The starting design was a nanobody of 113 residues, modelled against the bifunctional protein PyrR from Actinomycetota. Every structure described here was computed, and every gain, loss or lack of change is likewise an estimate and not a measurement.

Target sequence, possibly a single domain of the protein: MEEKIVLDSEDLWRTLVRIAHEIVEKNAGSEIAVVGIHRRGAVLAARLKDLVSELVSAPVPLGDVDISFYRDDASTHTQPVVHASHIDFPVAGRTIVLVDDVLYTGRTVRAGIEALFDYGRPDRIQLAVLADRGHRELPFRPDYVGKNFPTAREERVNVRVEELDGVDEVTISQPQEGARSAPVQDRRDADRDNPSAGLEAPRG

Starting nanobody sequence: EVQLVESGGGVVQPGGSLRLSCVASRINLSNSIVAWYRQTPGNQRDWLATIFANGSAYYADSVKGRFTVSRDNAKNTVYLQMNSLRPEDTALYYCRDRSNSYWGQGTLVTVSS

Predicted structure:
Amino acid sequence: MEEKIVLDSEDLWRTLVRIAHEIVEKNAGSEIAVVGIHRRGAVLAARLKDLVSELVSAPVPLGDVDISFYRDDASTHTQPVVHASHIDFPVAGRTIVLVDDVLYTGRTVRAGIEALFDYGRPDRIQLAVLADRGHRELPFRPDYVGKNFPTAREERVNVRVEELDGVDEVTISQPQEGARSAPVQDRRDADRDNPSAGLEAPRG
Amino acid sequence: EVQLVESGGGVVQPGGSLRLSCVASRINLSNSIVAWYRQTPGNQRDWLATIFANGSAYYADSVKGRFTVSRDNAKNTVYLQMNSLRPEDTALYYCRDRSNSYWGQGTLVTVSS
């Protein structure tokens, strides 16, 4: 089998519930907001916000950031693709839980933090990721992790969410040798060479 | 109480168009991720389209180019415009507010001659 399911829909749901409880426990007495990094991070953030809001019996603000302008994707086009972040609450005085689907080198997280700072200076930023596959190139450690997947650089961690993919799951796939053009896992990691969708290293 | 209500379903001939509405009460959809699904008898619900709070929209391959999701925050409503309808689009259509975990009751669309 080319692709292996490592979290099914029930596992993913239970993981998010656990993370929500950890968020509440760690931030007792603080005002929390949840901000997701587009695309799948924004979906996971919405789910986490709902779970946290239920646990604290109070509204929790939800925002999202699009990091297209904070990465070099626009340098290959005559017109940049304009994406809008959506944060309609004050970030000052809050702990922001920044949410992404996969943590790899940390470059997406850096871009997400940079995008968030355009809206103000929160008291604290915490990081939540569903999957941590290692291979950090920046000094980021998540505050909340769904599961650690120690993967080879050529492997791909695929997070799928019902709202975009029609199914909730996390899989690990192997790249096929001799594949024509190896797609990158996230185009926002374009400062690496062009591996398959699961490969983000510049060397492949 | 919080409710999502779908409307706009009905019977239409192949090649026709319908616009579905998802109207919320007691919650504000302007900050919500809202998704559309459909379900045929004996099958699981299929995801069709999602619209984010910032207006970005995403589509399943089966409907891309034919369906358009949009929002009107002044009316607290999300729409699904369905064009070039086919008999296989016959289904019960649901909206879901993913940011607050609410489902609508569904509206039936039948595409037949």

Residues are numbered sequentially along each chain, without an antibody numbering scheme. The nanobody lay across a helical stretch of the target, from Arg39 to Asp50, and the loops beside it. In CDR1, Asn31 hydrogen-bonded to target His86 and Asp88. In CDR2, Phe52 rested against target His38, Ala42, Val43 and Leu164, and Tyr58 against Arg39 and Leu164. The binder's Tyr37, Trp47 and Thr50 met the acidic target loop running from Glu162 to Gly166. In CDR3, Arg96 and Arg98 formed salt bridges to that loop, while Ser99, Asn100 and Ser101 hydrogen-bonded to target Lys49 or Asp50.

Each variant was compared with the parent sequence, meaning the best design up to that point.

## Variant 1: Ser99 to Gln

Mutating Ser99 to Gln in CDR3 made the predicted affinity far lower. The serine had hydrogen-bonded through its backbone to target Lys49, and with glutamine the complex could not be modelled reliably. Glutamine has the same backbone groups, so its longer side chain may have been hard to accommodate beside the helix.

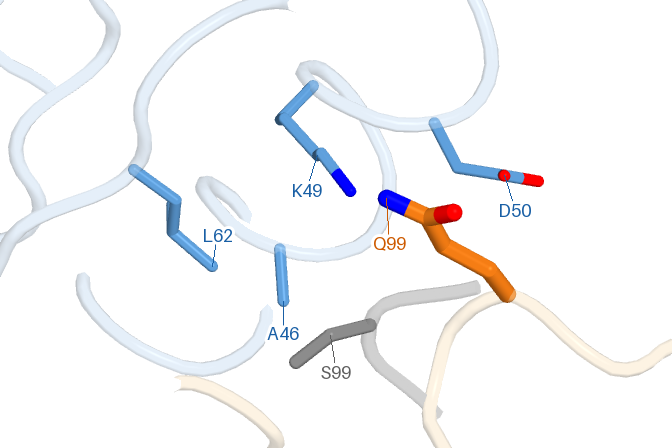
Ser99 to Gln laid onto the earlier pose near target Ala46, Lys49, Asp50 and Leu62, with the old side chain gray, the new one orange and target residues blue. Dashes in these pictures mark polar contacts in a single prediction; some don't hold up in repeat predictions, and the text doesn't count them.

## Variant 2: Asn100 to His

With the neighboring Asn100 changed to His, the design ranked far worse. Asparagine had made a hydrogen bond to target Lys49, whereas the histidine variant had no dependable binding arrangement. Histidine can also form hydrogen bonds, but its bulkier, rigid ring perhaps suited this part of CDR3 poorly.

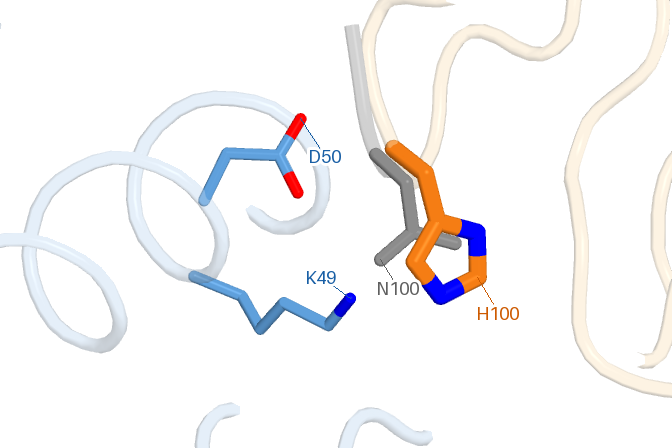
Asn100 to His, with target Lys49 and Asp50.

## Variant 3: Tyr58 to Lys

The Tyr58 to Lys variant, altered in CDR2, was expected to be a much weaker binder. The tyrosine ring had lain against target Arg39 and Leu164, and the nanobody's placement became uncertain without it. Lysine lacks a broad, flat surface, and it would also bring a positive charge toward the arginine.

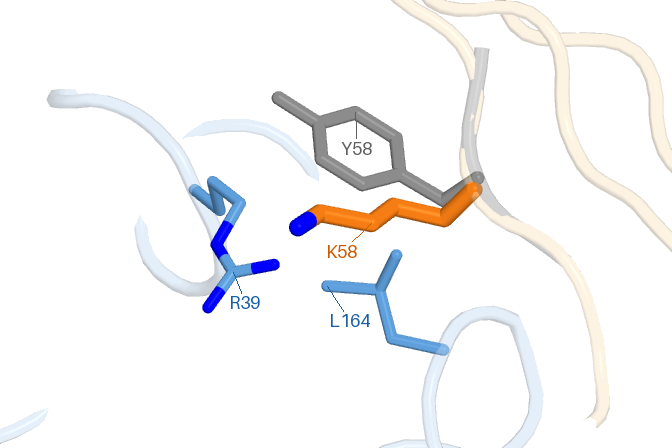
Tyr58 to Lys laid onto the earlier pose, beside target Arg39 and Leu164.

## Variant 4: Ser99 to Asn

Predicted affinity decreased sharply when Ser99 was mutated to Asn. As with glutamine, a complex containing the backbone hydrogen bond to target Lys49 gave way to one too uncertain to interpret. The shared result suggested that this position needed a small side chain, either for lack of room or to preserve the shape of the loop.

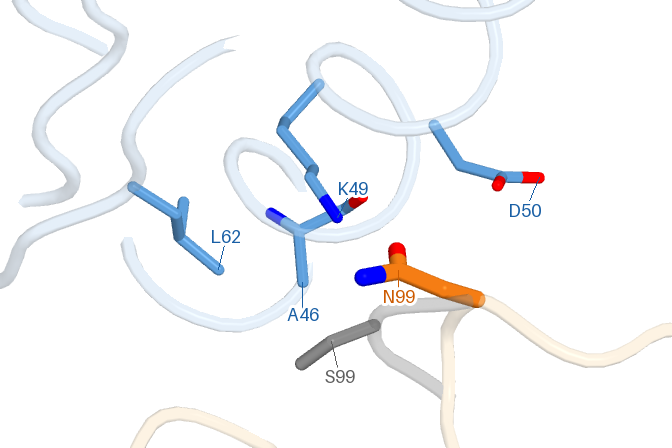
Ser99 to Asn laid onto the earlier pose, near target Ala46, Lys49, Asp50 and Leu62.

## Variant 5: Asn31 to Glu

Changing Asn31 to Glu in CDR1 gave a variant that ranked far worse. The asparagine had hydrogen-bonded to target His86 and Asp88, and no trustworthy pose emerged for its replacement. An amide can both donate and accept hydrogen bonds, while a carboxylate only accepts them and would probably be repelled by Asp88.

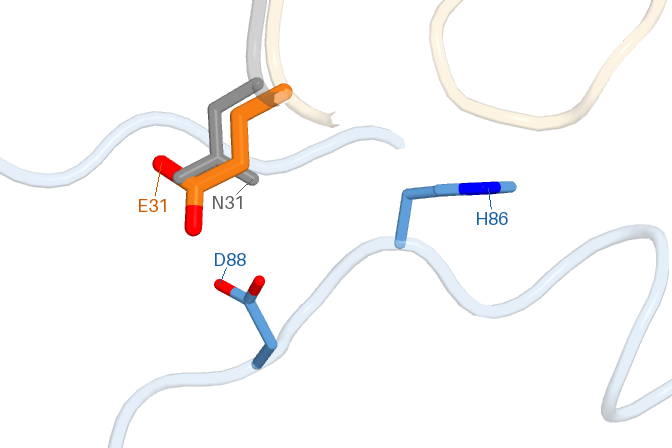
Asn31 to Glu, with target His86 and Asp88.

## Variant 6: Ser30 to Glu

For Ser30 to Glu, one position earlier in CDR1, the predicted affinity was lower. Serine had only grazed target His86. The glutamate placed its negative charge near target Asp88, so repulsion was the likely cost. Together with the previous variant, this argued against acidic residues on this side of the nanobody.

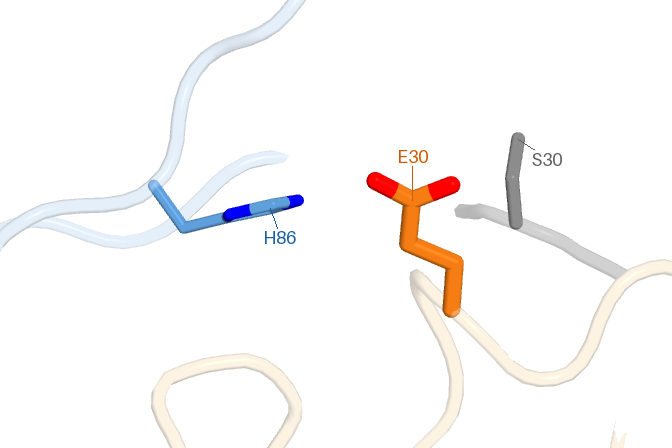
Ser30 to Glu, with target His86.

## Variant 7: Ile33 to Trp

Replacing Ile33 of CDR1 with Trp caused a large decrease in predicted affinity. Isoleucine had made only light contact with Ala42, Val43 and Ala46 on the target helix, and the tryptophan variant could not be placed with confidence. A loosely fitting residue does not always mark a cavity, and the indole ring may have exceeded the space available.

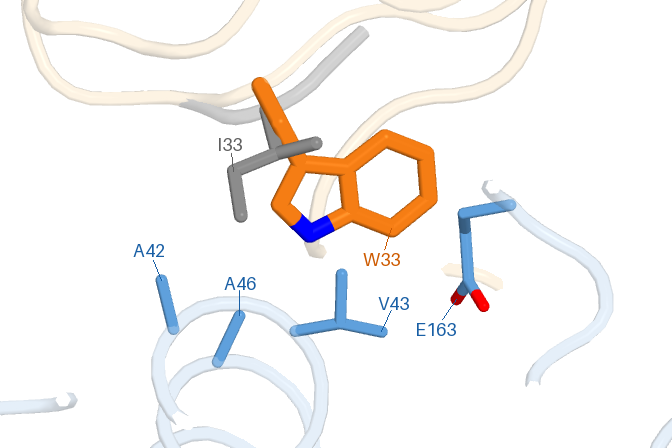
Ile33 to Trp laid onto the earlier pose, near target Ala42, Val43, Ala46 and Glu163.

## Variant 8: Tyr58 to Leu

The mutation of Tyr58 to Leu ranked far below the parent sequence. Tyrosine's contacts with target Arg39 and Leu164 again disappeared into an unreliable model. Leucine is uncharged, so positive charge could not be the common explanation for the two results at this position. More probably, the site favored tyrosine's reach and flat aromatic face.

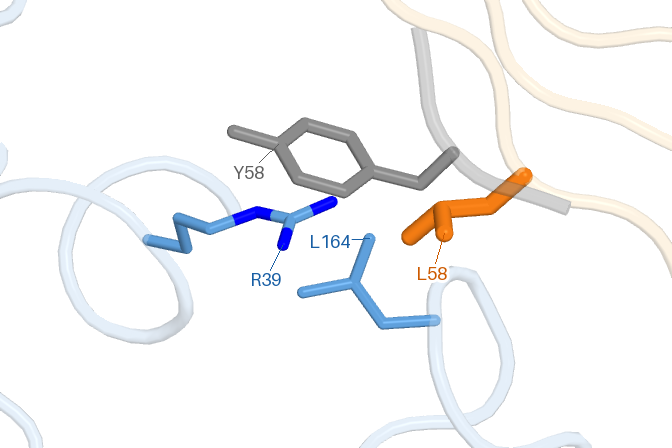
Tyr58 to Leu, with target Arg39 and Leu164.

## Variant 9: Ile33 to Lys

With Ile33 mutated to Lys, the nanobody was expected to be a far weaker binder. No well-defined complex was obtained. The isoleucine had brushed target Ala42, Val43 and Ala46, whose nonpolar side chains offer nothing to compensate a buried charge. Taken with tryptophan, the result pointed to a preference for a compact hydrophobic residue.

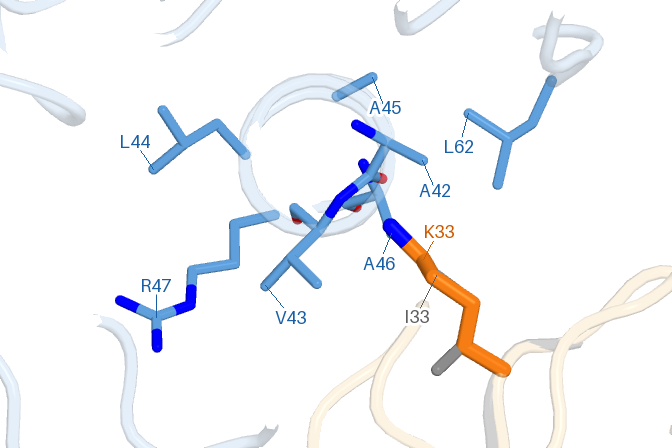
Ile33 to Lys laid onto the earlier pose, near target residues including Ala42, Val43, Ala46 and Arg47.

## Variant 10: Arg98 to Val

Mutating Arg98 to Val in CDR3 brought a large increase in predicted affinity. The arginine had leaned on target Glu163 and formed a salt bridge with it, but had also sat near the positive charge of target Arg47. Valine kept the contact with Glu163 and shed both charge interactions.

The nanobody also shifted on the target. Its Ile33 now pressed against Ala42, Phe52 gained contact with Arg39, and Thr50 exchanged its packing against Glu163 for packing against Leu164. Hydrogen bonds from binder Asn54 to His38 and from binder Asn100 to Lys49 were lost. Relief of repulsion and the new fit apparently outweighed the lost polar interactions, although their shares could not be separated. This variant became the parent sequence.

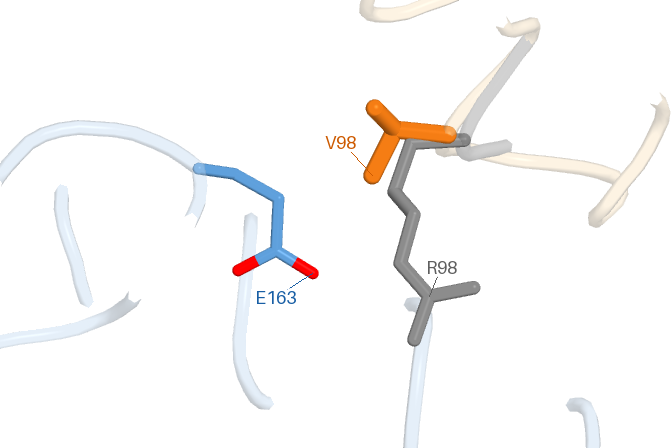
Arg98 to Val beside target Glu163, with the old binder laid onto the new pose.

## Variant 11: Arg96 to Gln

Predicted affinity was much lower after Arg96 in CDR3 was changed to Gln. In the new parent sequence, this arginine formed salt bridges with target Glu162 and Glu163. Glutamine hardly reached Glu163, and the hydrogen bond from binder Tyr37 to Glu162 was lost as well. With Arg98 gone, Arg96 seemed to supply the positive charge that this acidic loop needed.

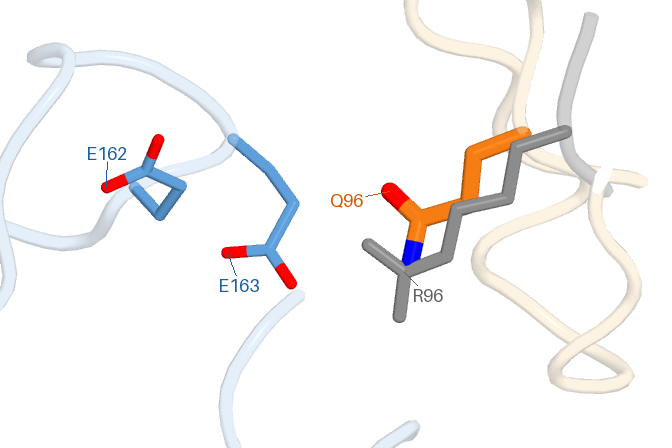
Arg96 to Gln, with target Glu162 and Glu163.

## Variant 12: Asn100 to Ser

Asn100 to Ser left the predicted affinity essentially unchanged. By now the asparagine only skimmed target Lys49, and serine made a similarly slight contact with target Asp50. Elsewhere, binder Asn54 gained hydrogen bonds to His38 and the backbone of Ala84, while the packing that binder Ile33, Thr50 and Phe52 had gained with Val98 was lost. These changes may have offset each other, and Asn100 was retained.

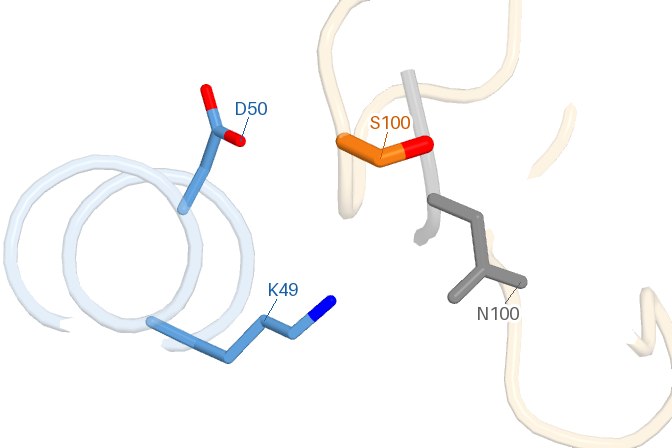
Asn100 to Ser, with target Lys49 and Asp50.

## Variant 13: Ser56 to Glu

The Ser56 to Glu variant ranked better. This CDR2 serine had made no consistent contact with the target, whereas glutamate reached target Arg39 and formed a salt bridge. The longer polar side chain probably helped by engaging the arginine from a previously idle position, though this comparison could not distinguish reach from charge. Glu56 joined Val98 in the parent sequence.

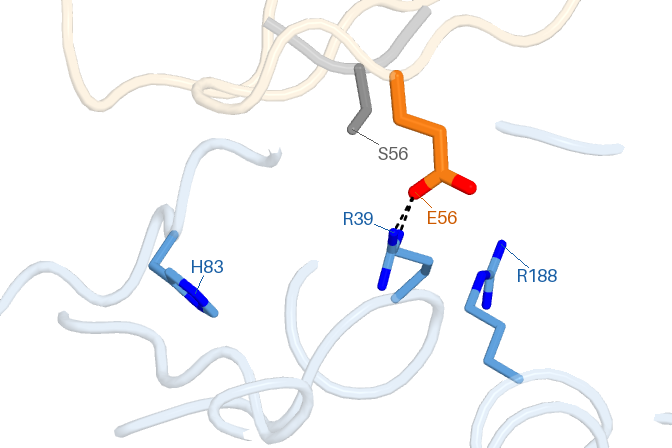
Ser56 to Glu, with target Arg39, His83 and Arg188.

## Variant 14: Arg96 to Tyr

When Arg96 was mutated to Tyr, predicted affinity decreased. The arginine's salt bridge with target Glu163 was lost, tyrosine found no lasting contact, and the nanobody moved on the target. Neither a neutral amide nor an aromatic ring had replaced this arginine successfully, which supported a role for its charge.

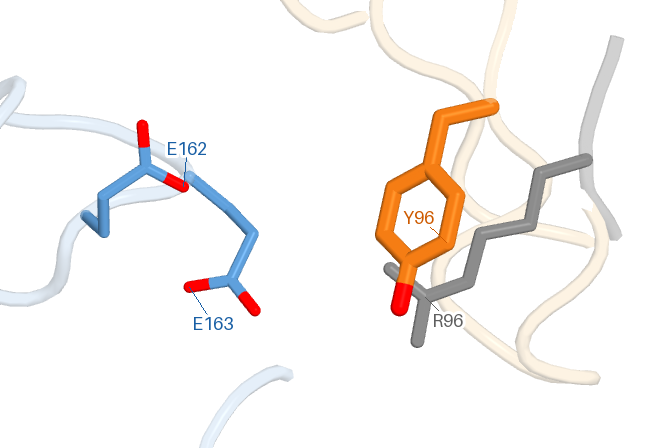
Arg96 to Tyr, with target Glu162 and Glu163.

## Variant 15: Ala53 to Met

Ala53 to Met, in CDR2, was expected to give a weaker binder. Alanine had no persistent target contact in the current parent sequence, and methionine extended to touch target Asp64 and His86. These added contacts did not explain the decrease, although covering a charged carboxylate with a nonpolar side chain may have carried a cost.

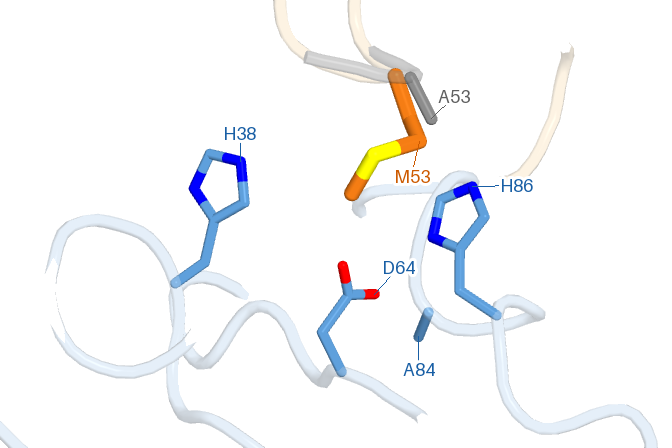
Ala53 to Met, with target His38, Asp64, Ala84 and His86.

## Variant 16: Asn54 to Asp

Predicted affinity was higher with Asn54 of CDR2 changed to Asp. Asparagine had rested against target Ala84. Aspartate, nearly identical in shape, preserved that contact and added a salt bridge to target Arg39. The attraction appeared to outweigh both the nearby negative charge of target Asp66 and the loss of contact between binder Phe52 and target His38. Asp54 was carried forward with Glu56 and Val98.

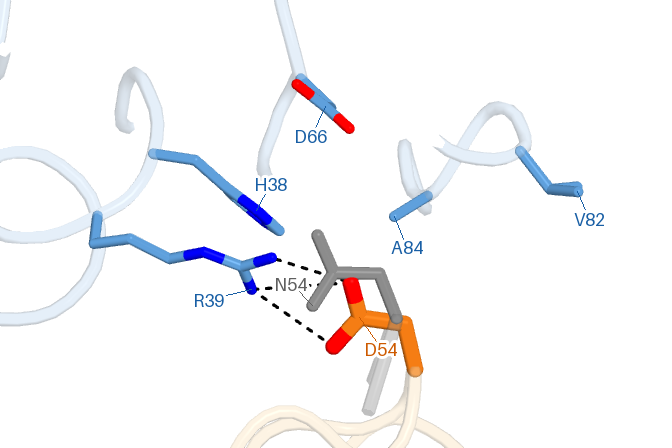
Asn54 to Asp, with target His38, Arg39, Asp66, Val82 and Ala84.

## Variant 17: Glu56 to Gln

Changing Glu56 to Gln produced a variant that ranked about level with the parent sequence. Glutamate had both lain along target Arg39 and formed a salt bridge with it, and glutamine kept only the packing. Side-chain length may therefore have mattered more than charge here, at least once binder Asp54 was paired with the same arginine. Glu56 stayed in place.

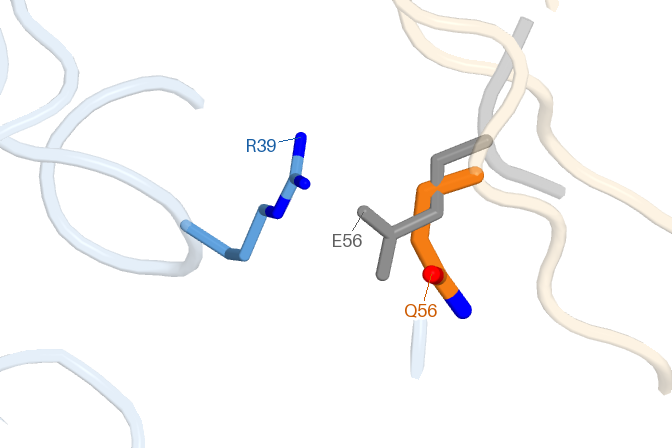
Glu56 to Gln, with target Arg39.

## Variant 18: Phe52 to Tyr

The mutation of Phe52 to Tyr in CDR2 made the predicted affinity far lower. Phenylalanine had nestled against target Arg39 and Leu164. Tyrosine kept those contacts, touched His38 and hydrogen-bonded to the backbone of Arg39, while binder Asp54 lost its contact with target Ala84. The contacts alone did not account for so large a decrease. Possibly the added hydroxyl was costly to bury or disturbed the fit of CDR2.

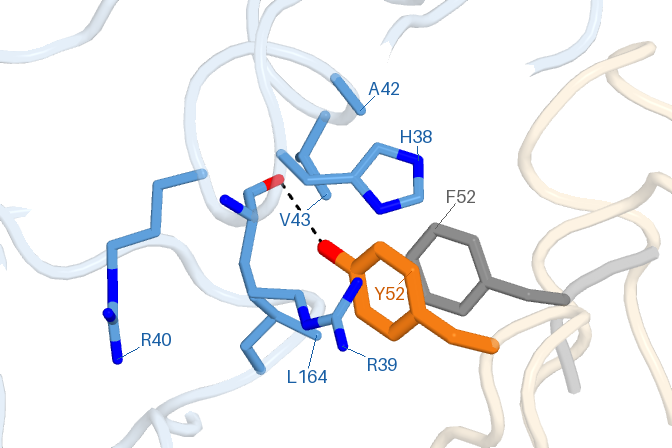
Phe52 to Tyr, with target residues including His38, Arg39, Ala42, Val43 and Leu164.

## The final design

The best design carried Asn54 to Asp, Ser56 to Glu and Arg98 to Val. It ranked far better than the starting design, and its interface was predicted with confidence.

Final nanobody sequence: EVQLVESGGGVVQPGGSLRLSCVASRINLSNSIVAWYRQTPGNQRDWLATIFADGEAYYADSVKGRFTVSRDNAKNTVYLQMNSLRPEDTALYYCRDVSNSYWGQGTLVTVSS

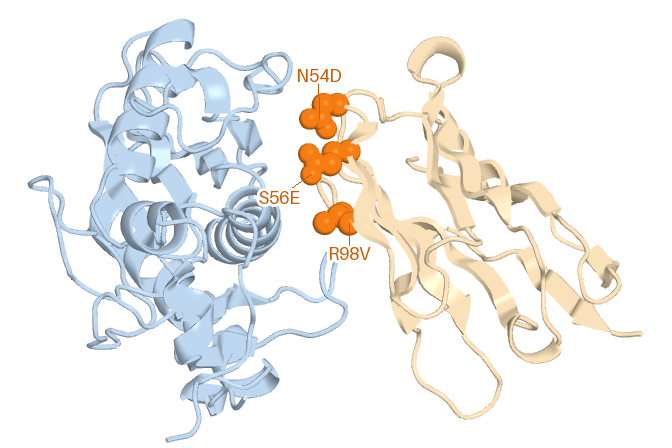
The whole final complex, with the target pale blue, the binder pale orange and the side chains that differ from the start as orange spheres.

## What the target favored

The predictions favored a nonpolar center facing target Ala42 and Leu164, with compact Ile at binder position 33, Phe without an added hydroxyl at 52, and aromatic Tyr at 58. Binder Tyr37, Trp47 and Thr50 held the acidic loop, and Ser101 bonded to target Asp50, but these positions were not tested.

Around that center, the preferred charge depended on the immediate neighbors. Target Glu162 and Glu163 favored Arg at binder position 96, while position 98, near target Arg47, did much better with Val than Arg. Target Arg39 favored Asp at binder position 54 and a long polar residue at 56, where Glu and Gln were comparable alongside Asp54. Near the end of the helical stretch, Ser was preferred at binder position 99, and Ser could stand in for Asn at 100 in the shifted pose.

The predictions disfavored glutamate at binder positions 30 and 31, near target Asp88, and lysine at 33 or 58. They also disfavored the larger side chains tried at 33, 52, 53, 99 and 100, even where those side chains were seen to add contacts.